Shaping a minibinder against a HicB family antitoxin

We start with a helical minibinder of 81 residues that has no settled place on its target: the modeling cannot say with confidence how the two fit together. The target is a HicB family antitoxin from a type II toxin-antitoxin system of Burkholderiales.

Here is the target: MLSYPISLTPDDNGTLLVTFPDVPEAITVGDDEEDAKVQALDALEAAFEIYFAEKRSIPMPSKAKRGQSVVTLPALVTAKVLLADEMLRQNVRKAELARRLSVNQVQVDRLLNFGHSSKIEMVESAFAVLGKRLDVRAV

And here is the starting binder: MFAFRSPEEKEELIKIAEEFAEKYKGDKNFKKDFKKKVESRLKEFGYGKRMQNNLYPVLLHEIRQRAKENPLLKELIKKID

Modelled complex:
Amino acid sequence: MLSYPISLTPDDNGTLLVTFPDVPEAITVGDDEEDAKVQALDALEAAFEIYFAEKRSIPMPSKAKRGQSVVTLPALVTAKVLLADEMLRQNVRKAELARRLSVNQVQVDRLLNFGHSSKIEMVESAFAVLGKRLDVRAV
Amino acid sequence: MFAFRSPEEKEELIKIAEEFAEKYKGDKNFKKDFKKKVESRLKEFGYGKRMQNNLYPVLLHEIRQRAKENPLLKELIKKID
Repeated sequence: MLSYPISLTPDDNGTLLVTFPDVPEAITVGDDEEDAKVQALDALEAAFEIYFAEKRSIPMPSKAKRGQSVVTLPALVTAKVLLADEMLRQNVRKAELARRLSVNQVQVDRLLNFGHSSKIEMVESAFAVLGKRLDVRAV
Repeated sequence: MFAFRSPEEKEELIKIAEEFAEKYKGDKNFKKDFKKKVESRLKEFGYGKRMQNNLYPVLLHEIRQRAKENPLLKELIKKID
């Protein structure tokens, strides 16, 4: 699971600006700390779409410093980030991935939509055709 | 703070905010019409709906900071907040 440090900055109207030391493109506002964490996940997913579309490596999180809050990616989002990183590392584009999986482009678009609820079996298959195996642990 | 792909996009939106505060004569729909104007420009910049939803409140945050020294933005934020 990937956990990104966040900075929460109060605004004059009582809302919180959310910024990410590791992901400059990710930015949002929450009504309070609880809402800020919900909005933070959405902002990260949106930023990751930009990184992937631009063929840029998604930044990995730094270790949180004392006093920093974190947002932990859900397991599925984490798996999709790792998949996107592996595709970039191997120079495998969406069309080639669709060919290896014997699926249409739309299914690959959904797989690399970080907010889409893809099935875990599809993620496992994608790693398999890249020569990788997804390892899952309960901690 | 780099929410936008370029500083030029942010400055254009600030200019739109200033113009809206100066020239917009509606009273009841000010907030709704301003949001629509910003979202339309964000769409023209190439941002999808998800990113528009994220960036709009960030723009408002920037406007509040600049309102401390900009009377047009101060007037605008009074109508939004």

Every structure and every effect on binding we discuss is computed, and none has been tested by experiment. Each round makes one or more mutations in the best binder so far, the incumbent, and compares the variant with it.

Round one is R50K, in the binder's third helix, and the predicted outcome for engagement of the target is essentially no change. Lysine keeps the positive charge of arginine, and with neither residue can the binder be placed reliably, so we have no contacts to compare. The starting design stays.

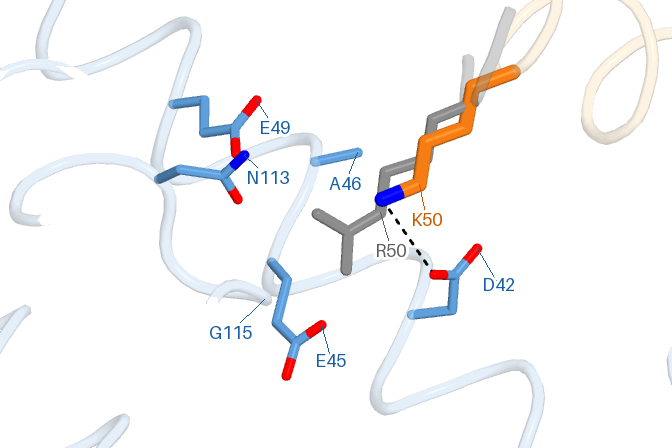
R50K, with the old side chain in gray, the new one in orange, and target residues including D42, E45, A46 and E49 in blue. In every panel, a dashed line is a polar contact in that particular model; the text follows the consensus of the predictions, so the two can differ.

Round two is F4Y, in the loop near the binder's N terminus. All told, this variant is predicted to bind more strongly. The binder now takes up a definite position, yet the tyrosine, which adds only a hydroxyl to the ring, makes no lasting contact with the target. Its contacts don't explain the gain. We carry F4Y forward.

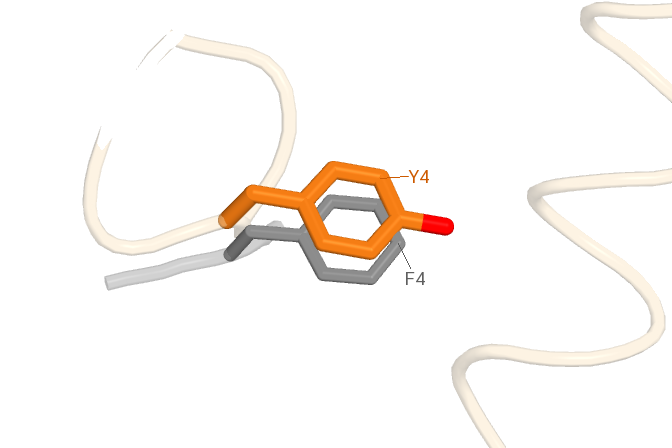
F4Y, with no target residue near enough to be drawn.

Round three combines N54Y+V58I+Q65G, all in helix 3, and the computed binding verdict is unfavorable. In the incumbent, N54 hydrogen bonds to target T28 and D42 and rests against A43. Binder V58 lies on target I27 and T28, and binder Q65 hydrogen bonds to target D11. The variant has no dependable placement. Larger side chains may crowd the interface, and glycine both removes a polar group and tends to loosen a helix, but we can't separate these effects. We keep the incumbent.

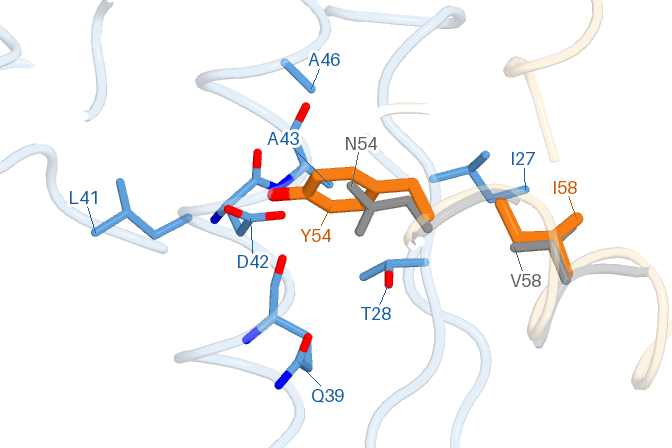
N54Y and V58I laid onto the earlier design's pose, near target I27, T28, D42 and A43.

In round four, R66E, modeled binding is better than the incumbent's. Neither side chain at this helix 3 position holds on to the target, and binder R64 even loses its packing against target D11. Direct contacts offer no explanation, though reversing a charge might ease repulsion along a helix rich in basic residues. R66E stays in.

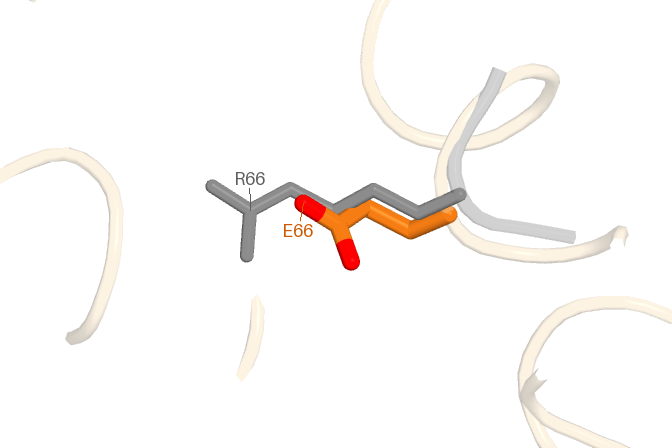
R66E, with no target residue within drawing distance.

Round five is K68Q, further along that helix, and against the incumbent the predicted binding outcome is a large loss. The lysine only grazes target D12, but with glutamine the binder no longer settles anywhere clearly. Opposite charges attract even without close contact, so the lysine may contribute more than its light touch suggests. We keep K68.

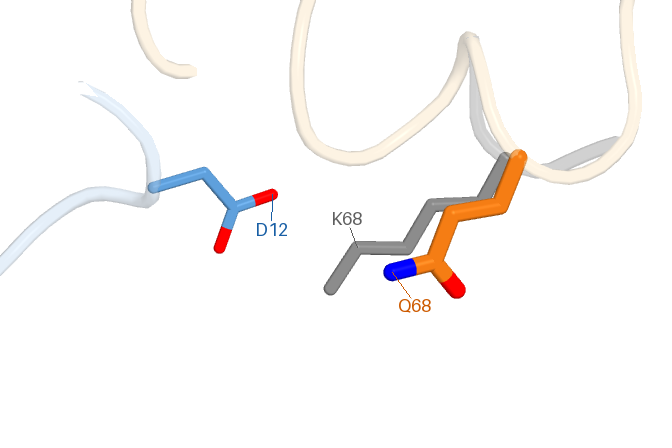
K68Q laid onto the earlier design's pose, beside target D12.

Round six is N54H, and the predicted outcome for target engagement is a large improvement. Histidine preserves the asparagine's hydrogen bonds to target T28 and D42 and its packing against T28 and A43. It adds packing against target Q39 and D42, and a hydrogen bond to the backbone of A43. The likely lesson is that an imidazole ring fills this site more fully while still offering polar nitrogens.

Elsewhere, binder Q65 picks up a hydrogen bond to target D11, while binder F2 comes off target E25 and I50, and binder R50 stops leaning on target D42. N54H joins the incumbent.

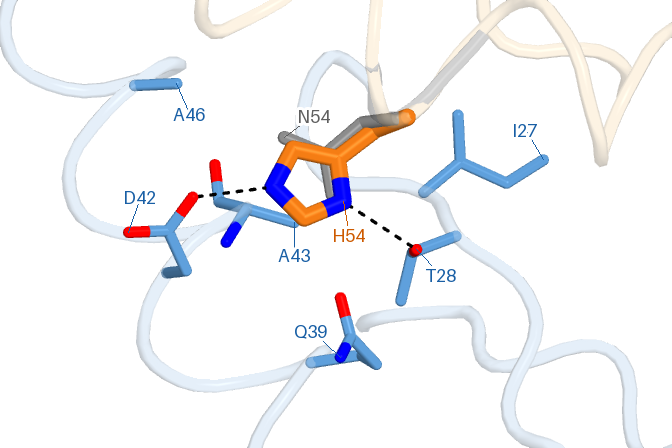
N54H among target T28, Q39, D42 and A43.

Round seven moves next door, to N53K. Overall, the variant is expected to bind about as well as the incumbent. The asparagine has no regular partner, whereas the lysine forms a salt bridge with target D42. Perhaps that adds little because charged groups must give up water to pair, and D42 is already engaged by binder H54. The mutation is not kept.

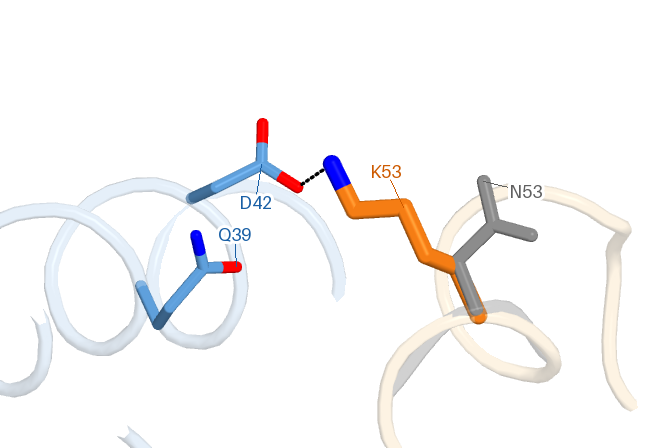
N53K beside target Q39 and D42.

For round eight, A3M+V58Q+R64S, the predicted verdict is strongly unfavorable. Binder V58 sits against target L17, I27 and T28, and glutamine gives all of that up. Serine likewise loses binder R64's salt bridge to target D11 and its packing against N13. The binder adopts a different pose, with its residue 3 brushing target A46 instead of P24 and I27. Losing either a hydrophobic contact or a charge pair could be responsible. The incumbent stands.

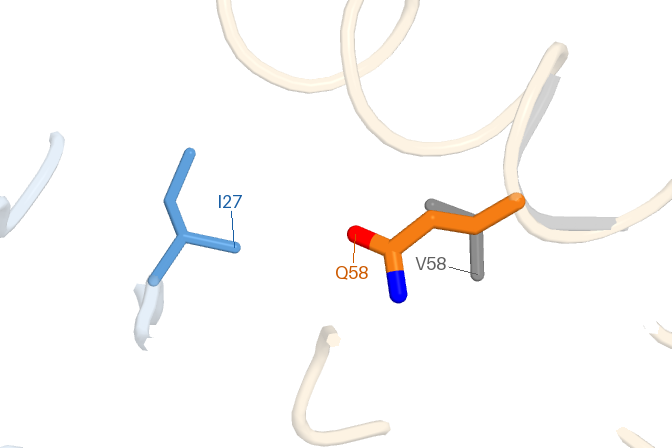
V58Q near target I27, with the old binder laid onto the new pose.

Round nine tries A3F+H54Q+I80L, and computed binding is far worse than the incumbent's. We get no trustworthy placement. Beforehand, binder A3 only skims the target and I80, in helix 4, has no stable contact, while H54 is closely engaged with target T28, Q39, D42 and A43. That makes losing the histidine the natural suspect, although this round doesn't isolate it. We set the variant aside.

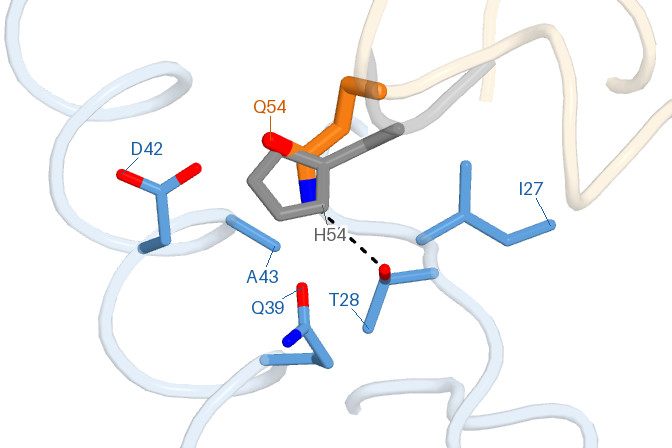
H54Q with target I27, T28, Q39, D42 and A43.

Round ten is A3F+K10D+N53K, and compared with the incumbent the predicted outcome is a gain. Where alanine hardly reaches target P24 and I27, phenylalanine packs against I27, a good match of nonpolar surfaces. Binder K53 again pairs with target D42, and position 10, in binder helix 1, has no persistent contact before or after. Since N53K alone was neutral, the new ring is a plausible contributor, but K10D or the combination could matter too. All three go forward.

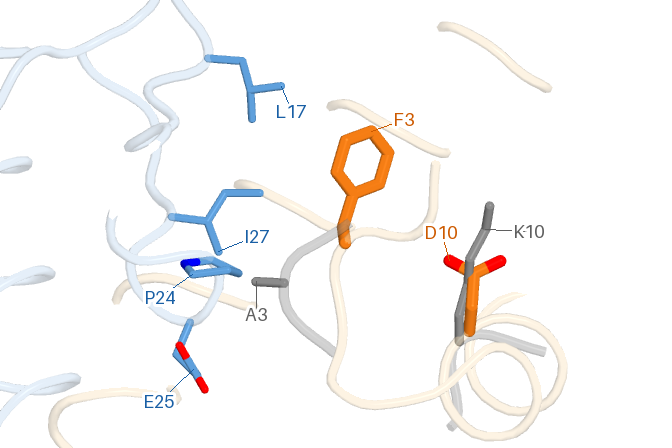
A3F and K10D, with target L17, P24, E25 and I27.

Round eleven brings F3L+R50N+R64I, and the modeled effect on engagement is a large loss. In the incumbent, R50 forms salt bridges with target D42, E45 and E49 and lies along E45 and A46. Binder R64 pairs with target D11, and binder F3 covers target I27. With these replaced, the binder has no clear docking position. Removing positive charge from two acidic patches at once is a likely cause, and we keep none of it.

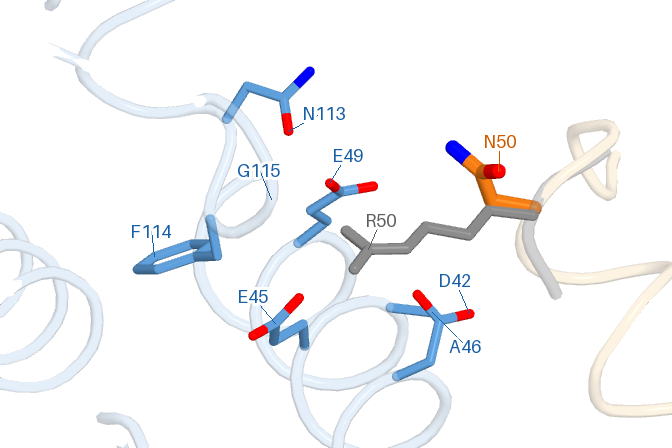
R50N laid onto the earlier design's pose, near target D42, E45, A46 and E49.

Round twelve is F3V+R50Q+K68R. Taken together, these are predicted to make binding much weaker. Valine still reaches target I27, but the binder sits differently. Its Q50 leaves the acidic helix that arginine held, hydrogen bonding instead with target D11 and the backbone of P10. Binder K68 has a salt bridge to target D12 in the incumbent, and R68 finds no steady partner. This fits the idea that R50 helps fix the orientation, without proving it. The incumbent remains.

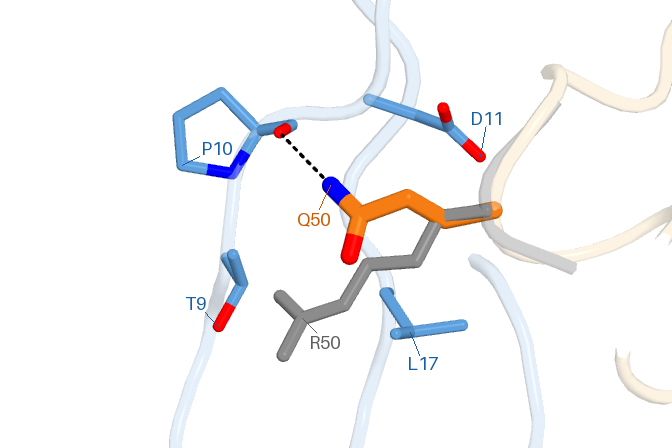
R50Q with target T9, P10, D11 and L17, the old binder laid onto the new pose.

Looking at round thirteen, M51F+K53D+H54N, the computed verdict is heavily unfavorable. Binder residue 51 shifts its packing from target A46 and A47 to A46 and I50. Aspartate at 53 loses the salt bridge to target D42 and brings a like charge instead. Asparagine at 54 keeps the hydrogen bonds to target T28 and D42, but loses the histidine's extra packing and its bond to the A43 backbone. In the loop, binder Y4 gains contact with target E25 and I50 as binder F3 leaves target I27. Undoing round six probably accounts for some of the loss. We discard the variant.

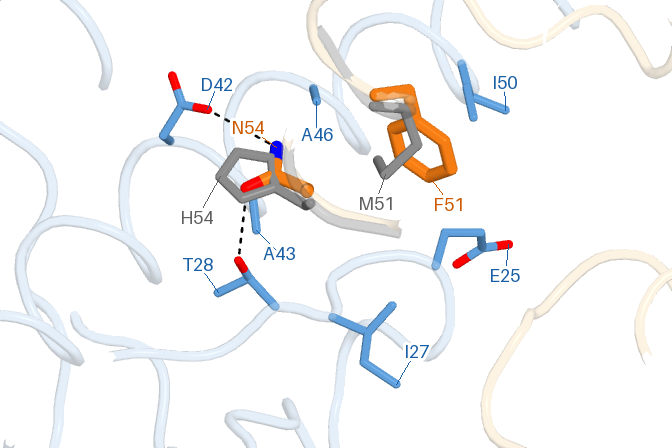
H54N and M51F, with target residues including T28, D42, A43, A46 and I50.

After F2L, in round fourteen, predicted binding is on par with the incumbent's. Neither phenylalanine nor leucine at this loop position stays in touch with the target, so there seems little to gain or lose. F2 stays.

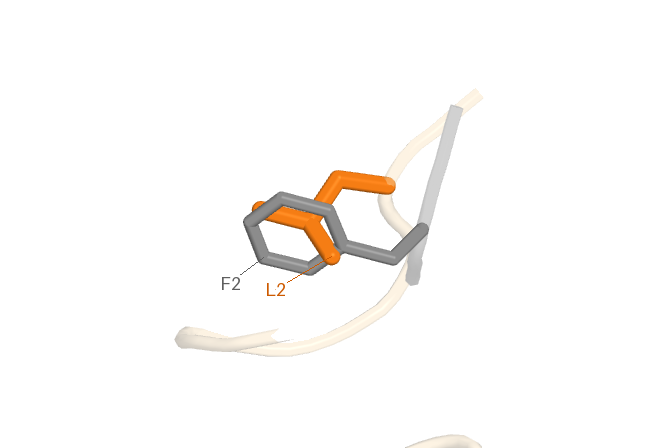
F2L, with no target residue close enough to show.

Round fifteen is R64Y, and relative to the incumbent the expected binding outcome is a loss. Tyrosine still rests on target N13, but the salt bridge and packing with target D11 disappear, as does the hydrogen bond from binder Q65 to that aspartate. Here a single mutation lets us read the position directly, and it suggests that a neutral ring cannot replace a positive charge beside this acidic loop. We keep R64.

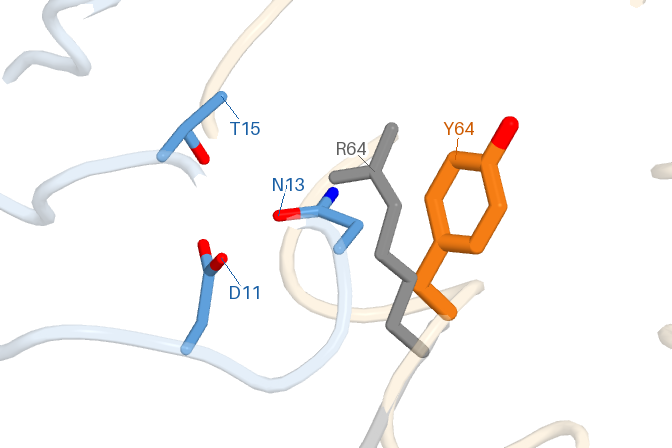
R64Y beside target D11, N13 and T15.

Round sixteen is F3V+P57E+V58L, and the predicted result for engagement is a large loss. Binder residue 3 lets go of target I27. Glutamate at 57 only brushes target V29, where proline sat snugly, and leucine at 58 keeps target I27 but loses L17 and T28. Binder H61 gains packing against target V29, while binder R64 and Q65 lose their salt bridge and hydrogen bond to target D11. This nonpolar patch appears sensitive to shape, though no one mutation can take the blame. The incumbent holds.

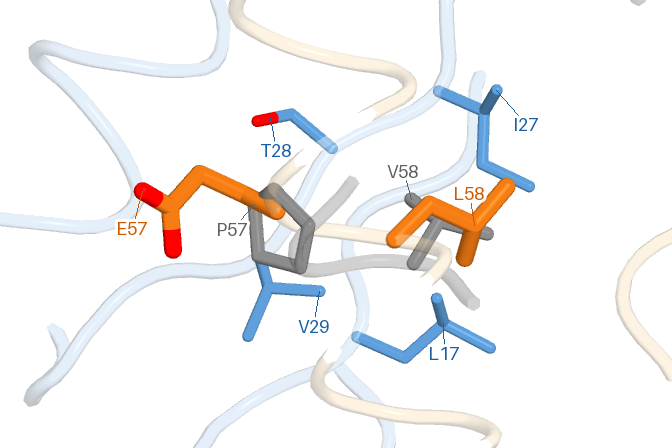
V58L and P57E with target L17, I27, T28 and V29.

Round seventeen is G48S, in the loop leading into helix 3. On balance, the variant is modeled to bind much the same. Neither glycine nor serine engages the target, which fits that result, and G48 stays.

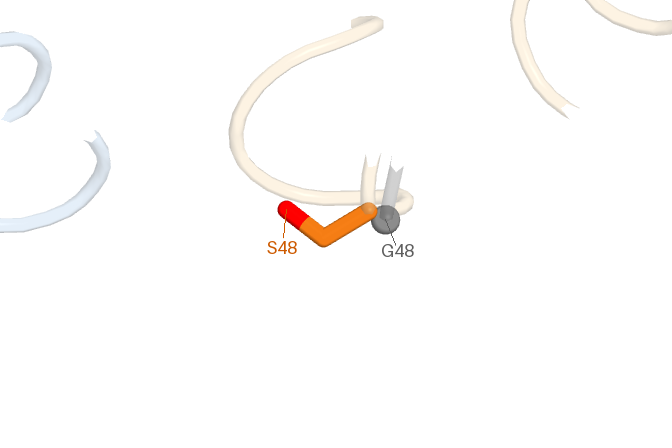
G48S, with no target residue near enough to appear.

For S6T, in round eighteen, the predicted binding verdict is neutral. One small hydroxyl side chain replaces another in the binder's N-terminal loop, and neither makes a sustained contact. We keep S6.

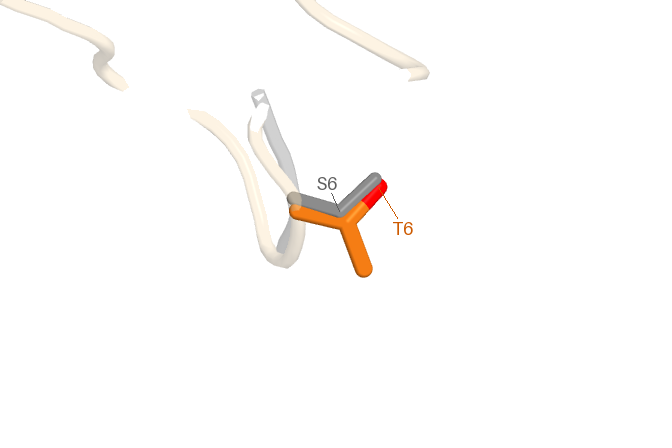
S6T, with no target residue in drawing range.

Round nineteen is R50F+M51L+L55Y, and modeled binding falls far below the incumbent's. The variant cannot be placed with confidence. Phenylalanine cannot make arginine's salt bridges to target D42, E45 and E49. Branched leucine may fit target A46 and A47 less well than methionine, and tyrosine adds bulk where binder L55 just skims target I27. Any of these could contribute, and none is kept.

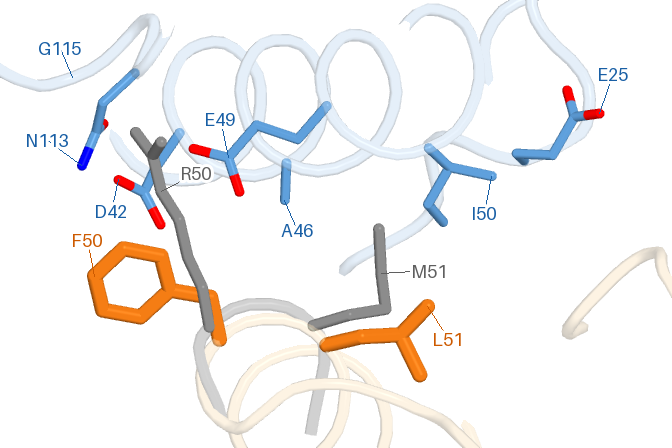
R50F and M51L laid onto the earlier design's pose, near target D42, A46, E49 and I50.

The best design overall is therefore the one from round ten, carrying A3F+F4Y+K10D+N53K+N54H+R66E. It is predicted to bind far better than the start, and its interface is modeled with confidence.

Here is its sequence: MFFYRSPEEDEELIKIAEEFAEKYKGDKNFKKDFKKKVESRLKEFGYGKRMQKHLYPVLLHEIRQEAKENPLLKELIKKID

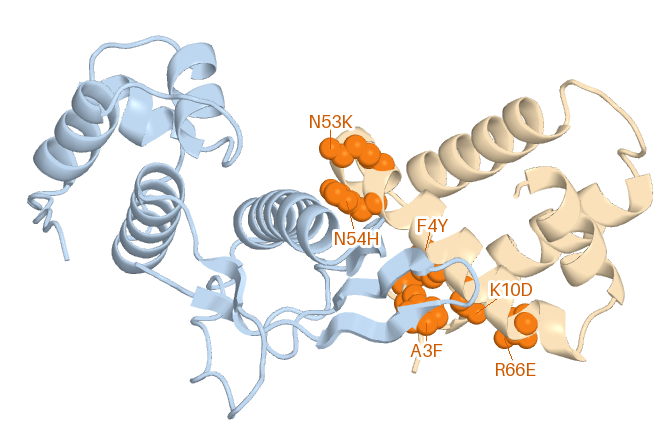
The whole final complex, with the target in pale blue, the binder in pale orange, and side chains that differ from the start as orange spheres.

So what does this target want? The predictions favor a helix with positive charge toward both ends and a close fit in between. At the heart of it is binder H54, whose ring combines packing with hydrogen bonds to target T28, D42 and the backbone of A43. Nearby, binder R50 meets target D42, E45 and E49. Every variant that removes its charge does far worse, although each also carries other mutations. Binder K53 adds a salt bridge that makes little difference alone. At the other end, the predictions favor basic residues at binder 64 and 68, facing target D11 and D12, with binder H61 and Q65 hydrogen bonding to D11.

The packing comes from modest nonpolar side chains: binder M51 on target A46 and A47, binder P57 on target V29, and binder V58 on target L17, I27 and T28. From the loop, binder F3 also covers target I27, and binder R5 pairs with target E54. Binder Y4 and E66 are favored too, for reasons their contacts don't reveal.

The predictions argue against neutralizing binder positions 50, 64 or 68, against replacing H54, and, on the evidence of combined mutations, against making 57 and 58 larger or more polar. Conservative changes at binder loop positions 2, 6 and 48 appear tolerated, but bring no predicted gain.